The starting design is a nanobody modelled against two helical stretches of nitrogen regulatory protein P-II, which it meets with its CDR loops and part of its framework. The structures and binding outcomes here are all computed predictions, and none has been measured.

Target sequence: MKLVTAVIKPFKLDEVREALSALGVQGLTVTEVKGFGRQKGQTEIYRGAEYMVSFLPKVKLEVAITDNLVDQVVEAITKTAQTGKIGDGKIFVLDVSQAVRIRTGETGDDAL

Starting nanobody: EVQLVESGGGLVQAGGSLRLSCVASGITISNHFLAWYRQPPGNERDWVATITPNFTNYADSVKGRFTVSRDNAKNTLYLQMNSLEPEDTATYYCWDIDVLIWGQGTLVTVSS

A model of the two together, with the target as the first chain:
């Protein structure tokens, strides 16, 4: 079992969600976040001002999936979230050592 | 110009079969993630089936009755629909996930 986490541009969320749904992915958690990086917004007003135009709105999505879906899910997020511009985001895939469905106590892949 | 054009819809009796086609032009779809969706009258668009180079998946409501396939030589996506039920009545759309393009839809009406 893997946890796939992706930080993406907010306007791409609906397309990413629909692509993941088309792969049979069910639960998805979305968090509104702010991202800091090498985007041009942080280079405004160059002269002597340490001003912070530095955080831009992003969304973080998280989905727990079986190992056999990881490659398809990563590719689907990449294809649908990509614009080719700086700030498209990143995907991280994490090992899940334990998963438990709170309602039933089911564990591992059965908790999905 | 890139287009997806569905065809093969029509009126069919319950228990009958139809094969839908989605012909792509302006792109080659052989390695693309492709899906069928349907929109029942007065309802939201629902996922039906997905095909990737390595993967197929189906909504529970159509498993065992519908088969998604592609013919790379004809640049065409298919949906074989068997044992049709009145609940399958909908406009059916193909979606190319790689390029984020939808077809215009083809209407399927299943009479009891």

Numbering runs sequentially along each chain, with no antibody scheme. On one target helix, the binder's Trp95 rests on Glu18 and Ala19, with its Leu100 nearby on Glu15. Framework residue Tyr37 lies against the target's Glu18 and Ala22, while the binder's Trp47 and Thr50 hydrogen-bond to the Ala22 backbone and its Asn57 to the Leu23 backbone.

On the other helix, the binder's Phe33 covers Gln72, Glu75, Ala76 and Lys79, its Thr52 hydrogen-bonds to Gln72, and its Asp98 forms a salt bridge with Lys79. Phe55 of the binder spans both helices, touching Leu23, Leu69 and Gln72. Each candidate is compared with the parent sequence, meaning the best design up to that point.

The F33L candidate is likely a far looser binder than the parent sequence. The CDR1 phenylalanine lies across the target helix from Gln72 to Lys79, whereas the leucine version has no reliable modelled pose. Leucine keeps the hydrophobicity but lacks the broad, flat face, which suggests that coverage matters here. The edit is dropped.

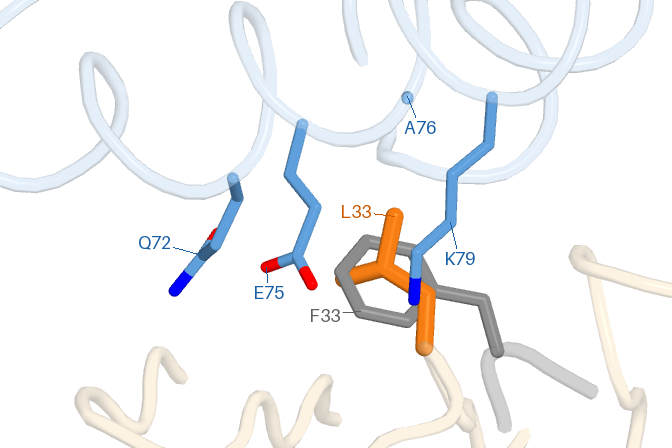
F33L beside target Gln72, Glu75, Ala76 and Lys79, with the old side chain gray, the new one orange and target residues blue. Here and below, any dashes link polar atoms that lie close in one sampled model; the text follows the consensus of the predictions, so the two can differ.

Once T50I and D98S are in place, the binder is predicted to bind much more loosely, and its position becomes uncertain. Isoleucine has no hydroxyl to offer the target's Ala22 backbone, and serine has no charge to pair with its Lys79. Either loss could be responsible, and neither edit is kept.

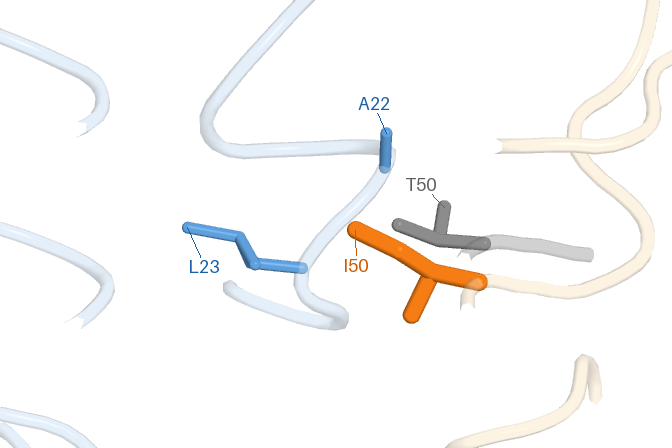
T50I with target Ala22 and Leu23.

As for T50I with F55A, the binder ends up far worse in predicted binding, again without a dependable pose. Besides losing the threonine hydroxyl, it gives up the CDR2 ring that touches the target's Leu23, Leu69 and Gln72. Position 50 is a suspect twice over, but it has not changed alone, so the blame stays open.

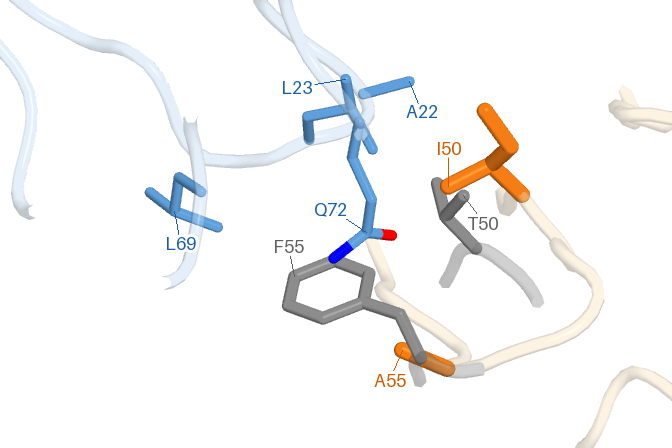
T50I and F55A with target Ala22, Leu23, Leu69 and Gln72.

Combining N54D and W95L likely leaves the binder far looser than the parent sequence. The binder's Asn54 only grazes Gln72, while its Trp95 lies on Glu18 and Ala19. No clear complex emerges, so I can only infer that shrinking the CDR3 ring, adding negative charge near the target's Glu75, or both are costly.

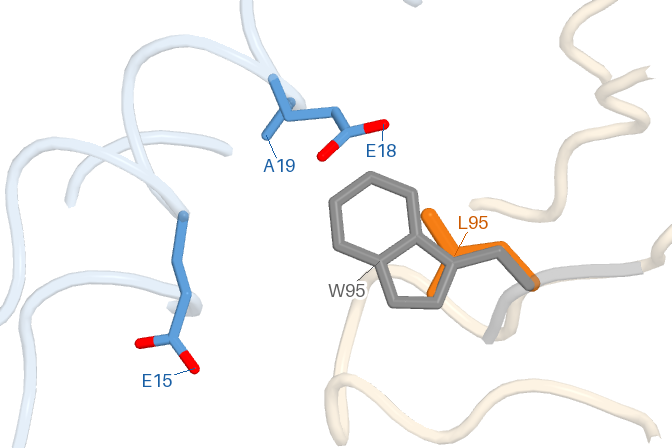
W95L, overlaid on the earlier pose, with target Glu15, Glu18 and Ala19.

With D98S and L100F installed, the binder is expected to hold the target much more loosely. Serine cannot keep the salt bridge to the target's Lys79, and phenylalanine adds bulk where leucine meets its Glu15. The candidate has no settled placement to help separate those effects, and it is set aside.

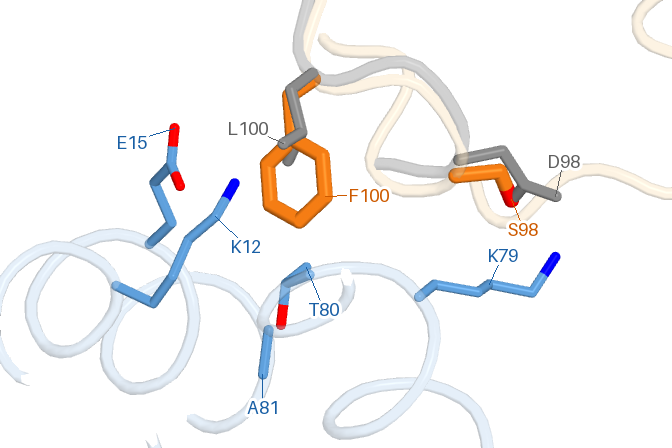
L100F and D98S, overlaid on the earlier pose, with target Lys12, Glu15, Lys79 and Thr80.

For T52D plus I97W, predicted binding ends up far worse. In the parent sequence, Thr52 hydrogen-bonds to the target's Gln72, and Ile97 just brushes its Ala19, Ala22 and Thr80. The candidate cannot be placed with confidence. Tryptophan may be too large for the space between the helices, though the new charge in CDR2 could also be responsible.

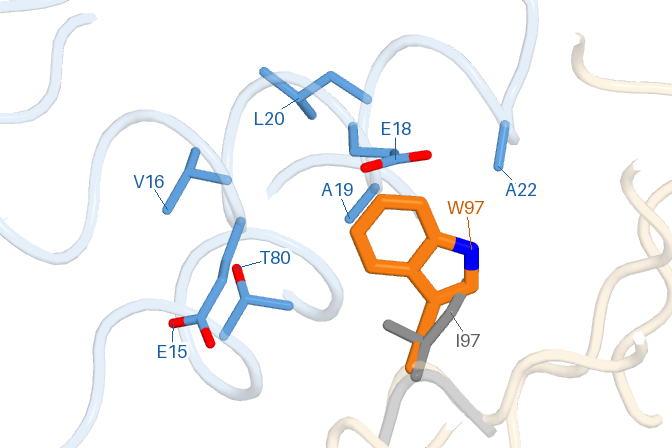
I97W, overlaid on the earlier pose, with target Glu18, Ala19, Ala22 and Thr80.

D98E on its own is likely far looser than the parent sequence. The aspartate both rests against the target's Lys79 and pairs with its charge, yet glutamate, only one methylene longer, yields no trustworthy pose. Since the charge is unchanged, the implication is that reach or CDR3 geometry matters too. Asp98 stays.

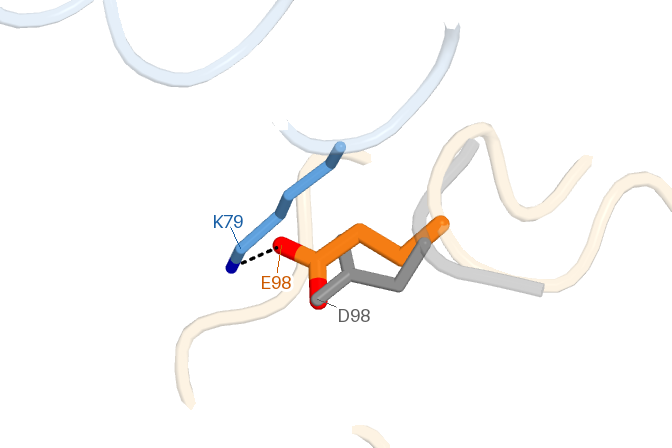
D98E with target Lys79.

Once F33W and I97L go in, the binder is predicted to bind more tightly. Trp33 keeps the packing on the target's Glu75, Ala76 and Lys79, though not Gln72, and Leu97 sits against Ala19 and Thr80, which isoleucine hardly reaches. A broader ring and a differently branched chain plausibly fit these helices better, but this pair cannot tell us how to divide the credit.

Other contacts shift too. The binder's Tyr37 and Thr50 stop packing on Ala22, and the hydrogen bond to the target's Gln72 passes from Thr52 to Asn57. Both edits carry forward into the new parent sequence.

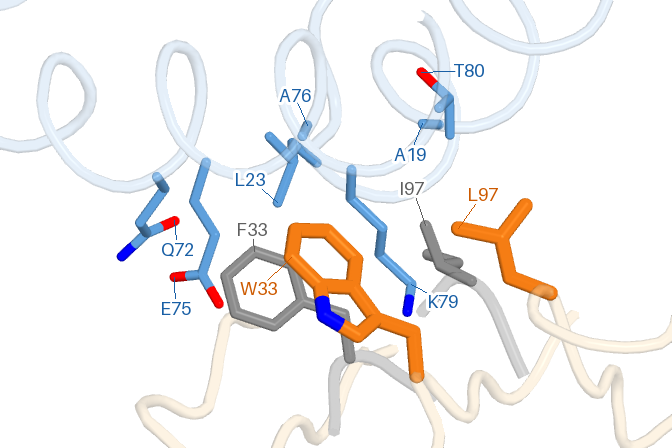
F33W and I97L with target Ala19, Glu75, Ala76, Lys79 and Thr80.

As for L97A, the binder ends up with far worse predicted binding and no convincing pose. Leucine reaches the target's Ala19 on one helix and Thr80 on the other, and a lone methyl group presumably leaves that space empty. This single edit supports a real role for Leu97, which is retained.

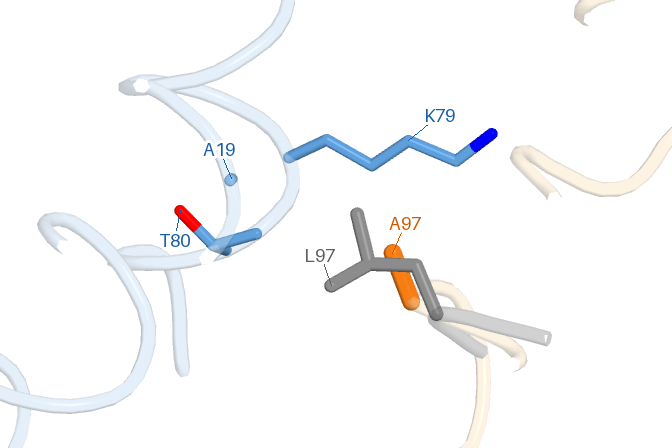
L97A with target Ala19, Lys79 and Thr80.

The candidate with N54H and F55L is likely far looser than the parent sequence. By now the binder's Asn54 hydrogen-bonds to Glu75, and its Phe55 lies on Leu23 and Gln72. Histidine changes the hydrogen-bonding geometry and leucine removes the ring, but with the complex left uncertain, either could be the cause.

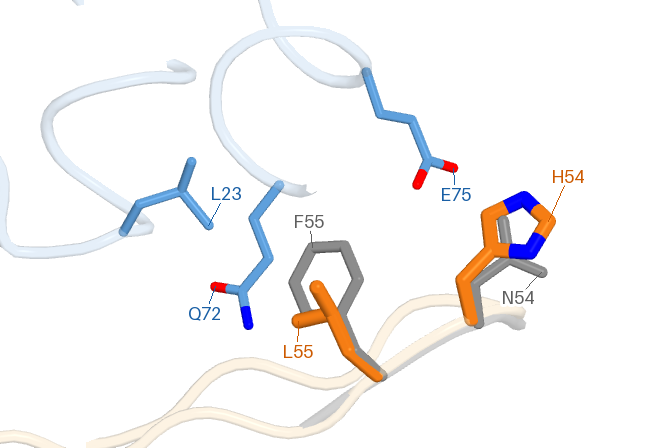
F55L and N54H, overlaid on the earlier pose, with target Leu23, Gln72 and Glu75.

With N57I in place, the binder is expected to grip the target more tightly. This CDR2 position trades a hydrogen bond to the target's Gln72 for packing against its Leu23. An exposed hydrogen bond competes with water and often earns little, so covering a hydrophobic side chain may be the better bargain. Ile57 joins the parent sequence.

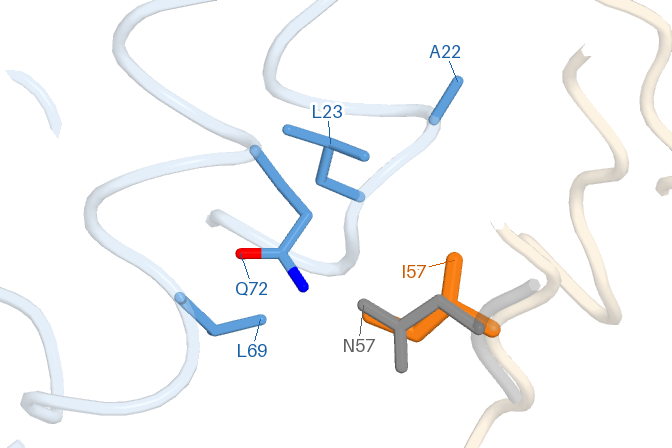
N57I with target Ala22, Leu23, Leu69 and Gln72.

In the case of F55H, predicted binding ends up far worse, with no well-defined placement. Phenylalanine lies against the target's Leu23 and Gln72. Histidine is also aromatic, but smaller and much more polar, so the likely lesson is that this patch needs a sizeable nonpolar surface. Phe55 remains.

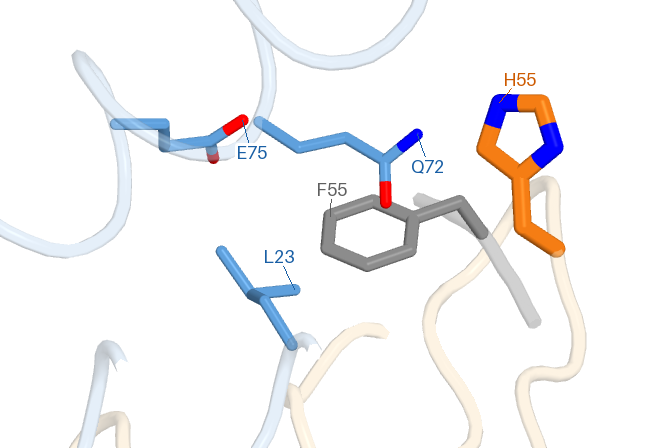
F55H with target Leu23, Gln72 and Glu75.

The reversion W33F is likely far looser than the parent sequence. Tryptophan covers the target's Glu75, Ala76 and Lys79, while phenylalanine now gives no secure pose, even though it has one in the starting design. This isolates the value of the larger ring alongside Leu97 and Ile57, and suggests that these positions depend on one another.

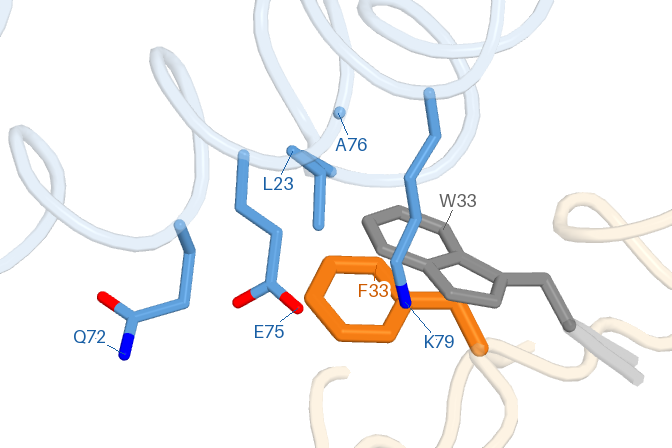
W33F with target Leu23, Gln72, Glu75, Ala76 and Lys79.

Once N54E and L100E are introduced, the binder is predicted to bind much more loosely. Its Asn54 hydrogen-bonds to the target's Glu75, and its Leu100 skims Glu15 and Glu18, so each edit puts a carboxylate near acidic residues. Repulsion is a natural inference, although there is no reliable complex to confirm it. Both are discarded.

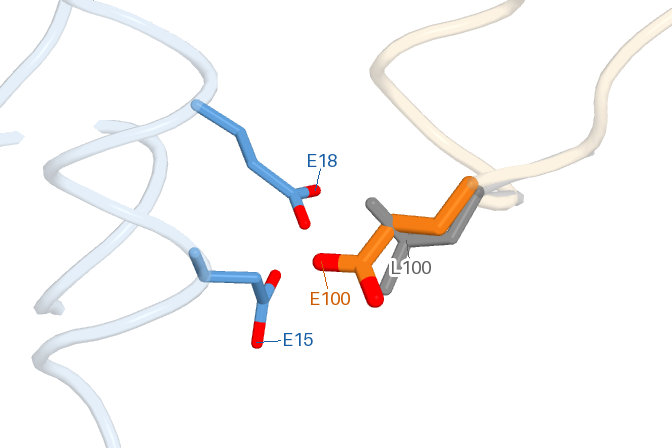
L100E, overlaid on the earlier pose, with target Glu15 and Glu18.

As for L97F with D98R, the binder ends up far worse in modelled binding, and its pose is unresolved. Leu97, at this point against the target's Glu18 and Ala19, becomes a rigid ring that may not fit. Arginine meanwhile replaces the salt bridge to Lys79 with a like-charge pairing. Either could account for the result.

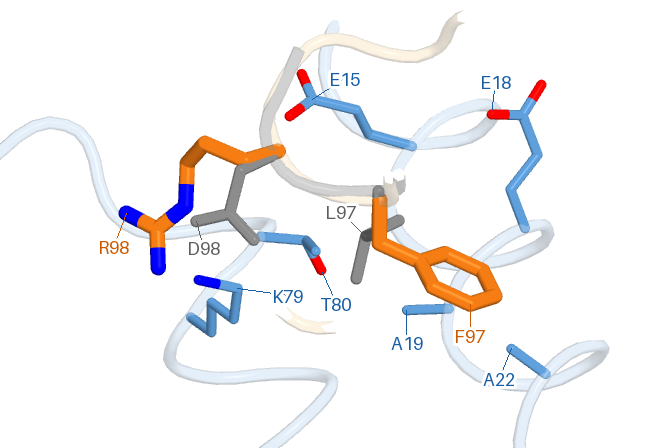
L97F and D98R, overlaid on the earlier pose, with target Glu18, Ala19, Lys79 and Thr80.

The N54R and D98V candidate is likely looser than the parent sequence. Arg54 turns the hydrogen bond with the target's Glu75 into a salt bridge with added packing, and the binder's Trp33 picks up Leu23. Val98, however, makes no lasting contact, so the Lys79 salt bridge is gone. My reading is that the gains fail to cover that loss, but arginine is not tested alone. Neither edit is kept.

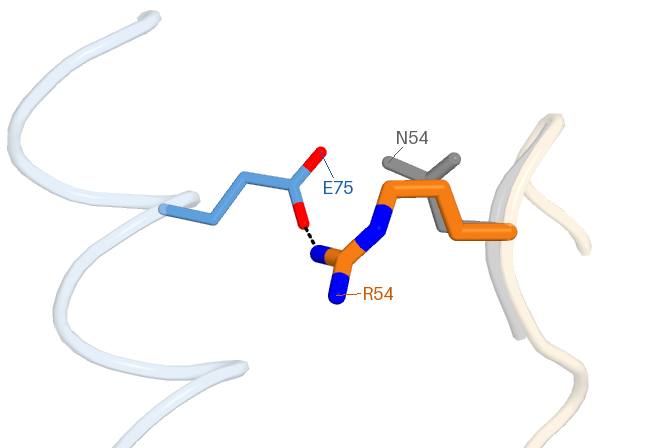
N54R with target Glu75.

With F55N and L97F together, the binder is expected to bind far more loosely and has no firm placement. Asparagine removes the nonpolar ring from the target's Leu23 and Gln72, while phenylalanine may crowd the spot by Glu18 and Ala19. The first change echoes the histidine result, so the second cannot be judged separately.

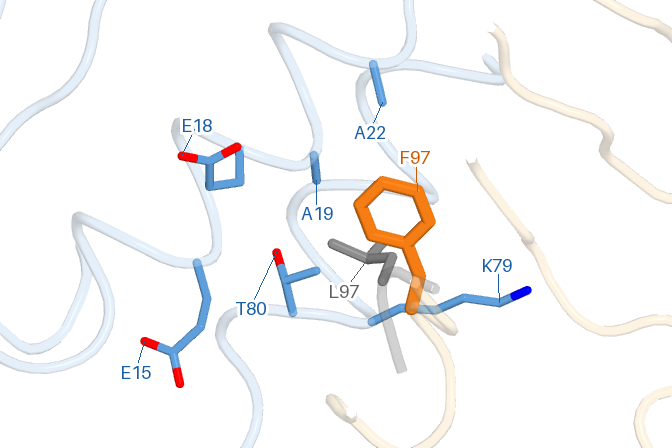
L97F with target Glu15, Glu18, Ala19, Ala22, Lys79 and Thr80.

For W33E, predicted binding ends up far worse, without a credible pose. Glutamate might seem a match for the target's Lys79, but it would also sit near Glu75 and give up the ring that covers those residues and Ala76. Taken with the leucine and phenylalanine results, this points to broad packing as the position's main job.

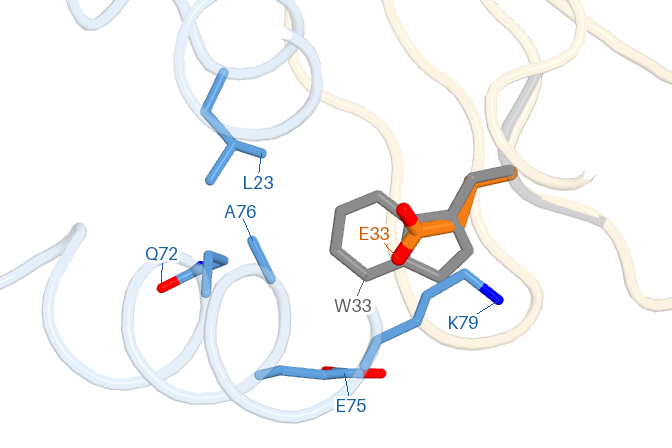
W33E, overlaid on the earlier pose, with target Gln72, Glu75, Ala76 and Lys79.

The L100N candidate is likely tighter than the parent sequence. Leucine only grazes the target's Glu15 and Glu18, and asparagine only grazes Glu18, so the contacts do not explain the gain. A neutral polar group may simply suit this acidic edge of the interface better. The edit is kept.

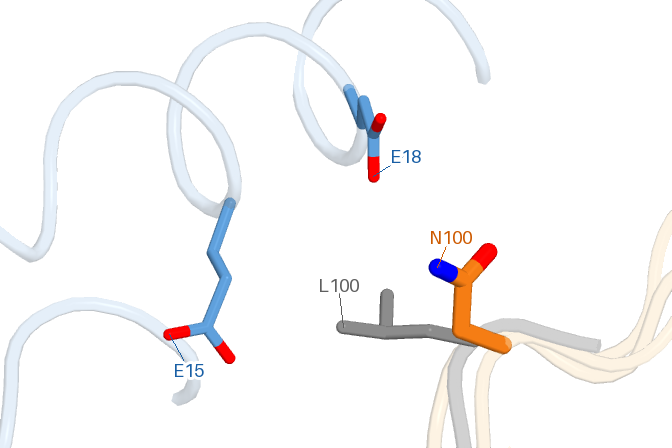
L100N with target Glu15 and Glu18.

The best design overall therefore carries F33W, N57I, I97L and L100N. It is predicted to bind far better than the starting nanobody, and its interface is modelled with confidence.

Final nanobody: EVQLVESGGGLVQAGGSLRLSCVASGITISNHWLAWYRQPPGNERDWVATITPNFTIYADSVKGRFTVSRDNAKNTLYLQMNSLEPEDTATYYCWDLDVNIWGQGTLVTVSS

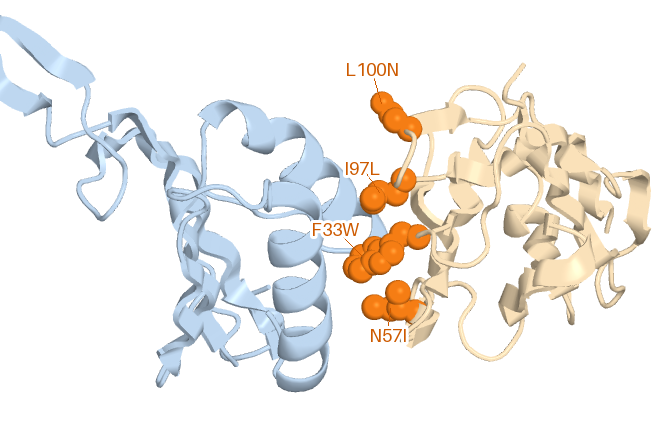
The whole final complex, with the target pale blue, the binder pale orange and the side chains that differ from the start as orange spheres.

What the predictions favor against this target is close nonpolar packing across both helices. The binder does best with tryptophan at position 33 over the target's Glu75, Ala76 and Lys79, and with phenylalanine at 55 and isoleucine at 57 on its Leu23. Position 97 favors a medium aliphatic chain, with leucine finishing against Ala19 and Lys79.

Among the polar contacts, the predictions favor a short acidic side chain, aspartate, at binder position 98 facing the target's Lys79, and they prefer asparagine to leucine at 100. The final model also keeps the binder's Trp47 and Thr50 bonded to the Ala22 backbone, its Asn54 bonded to Glu75 and its Trp95 on Glu18, though no single edit tests these.

The clearest things to avoid are a smaller side chain at binder position 33 or 97, a polar one at 55 and a longer acid at 98. Aromatic rings at 97 and new negative charges near the target's glutamates also look unfavorable, but that evidence comes mostly from paired edits and is less certain.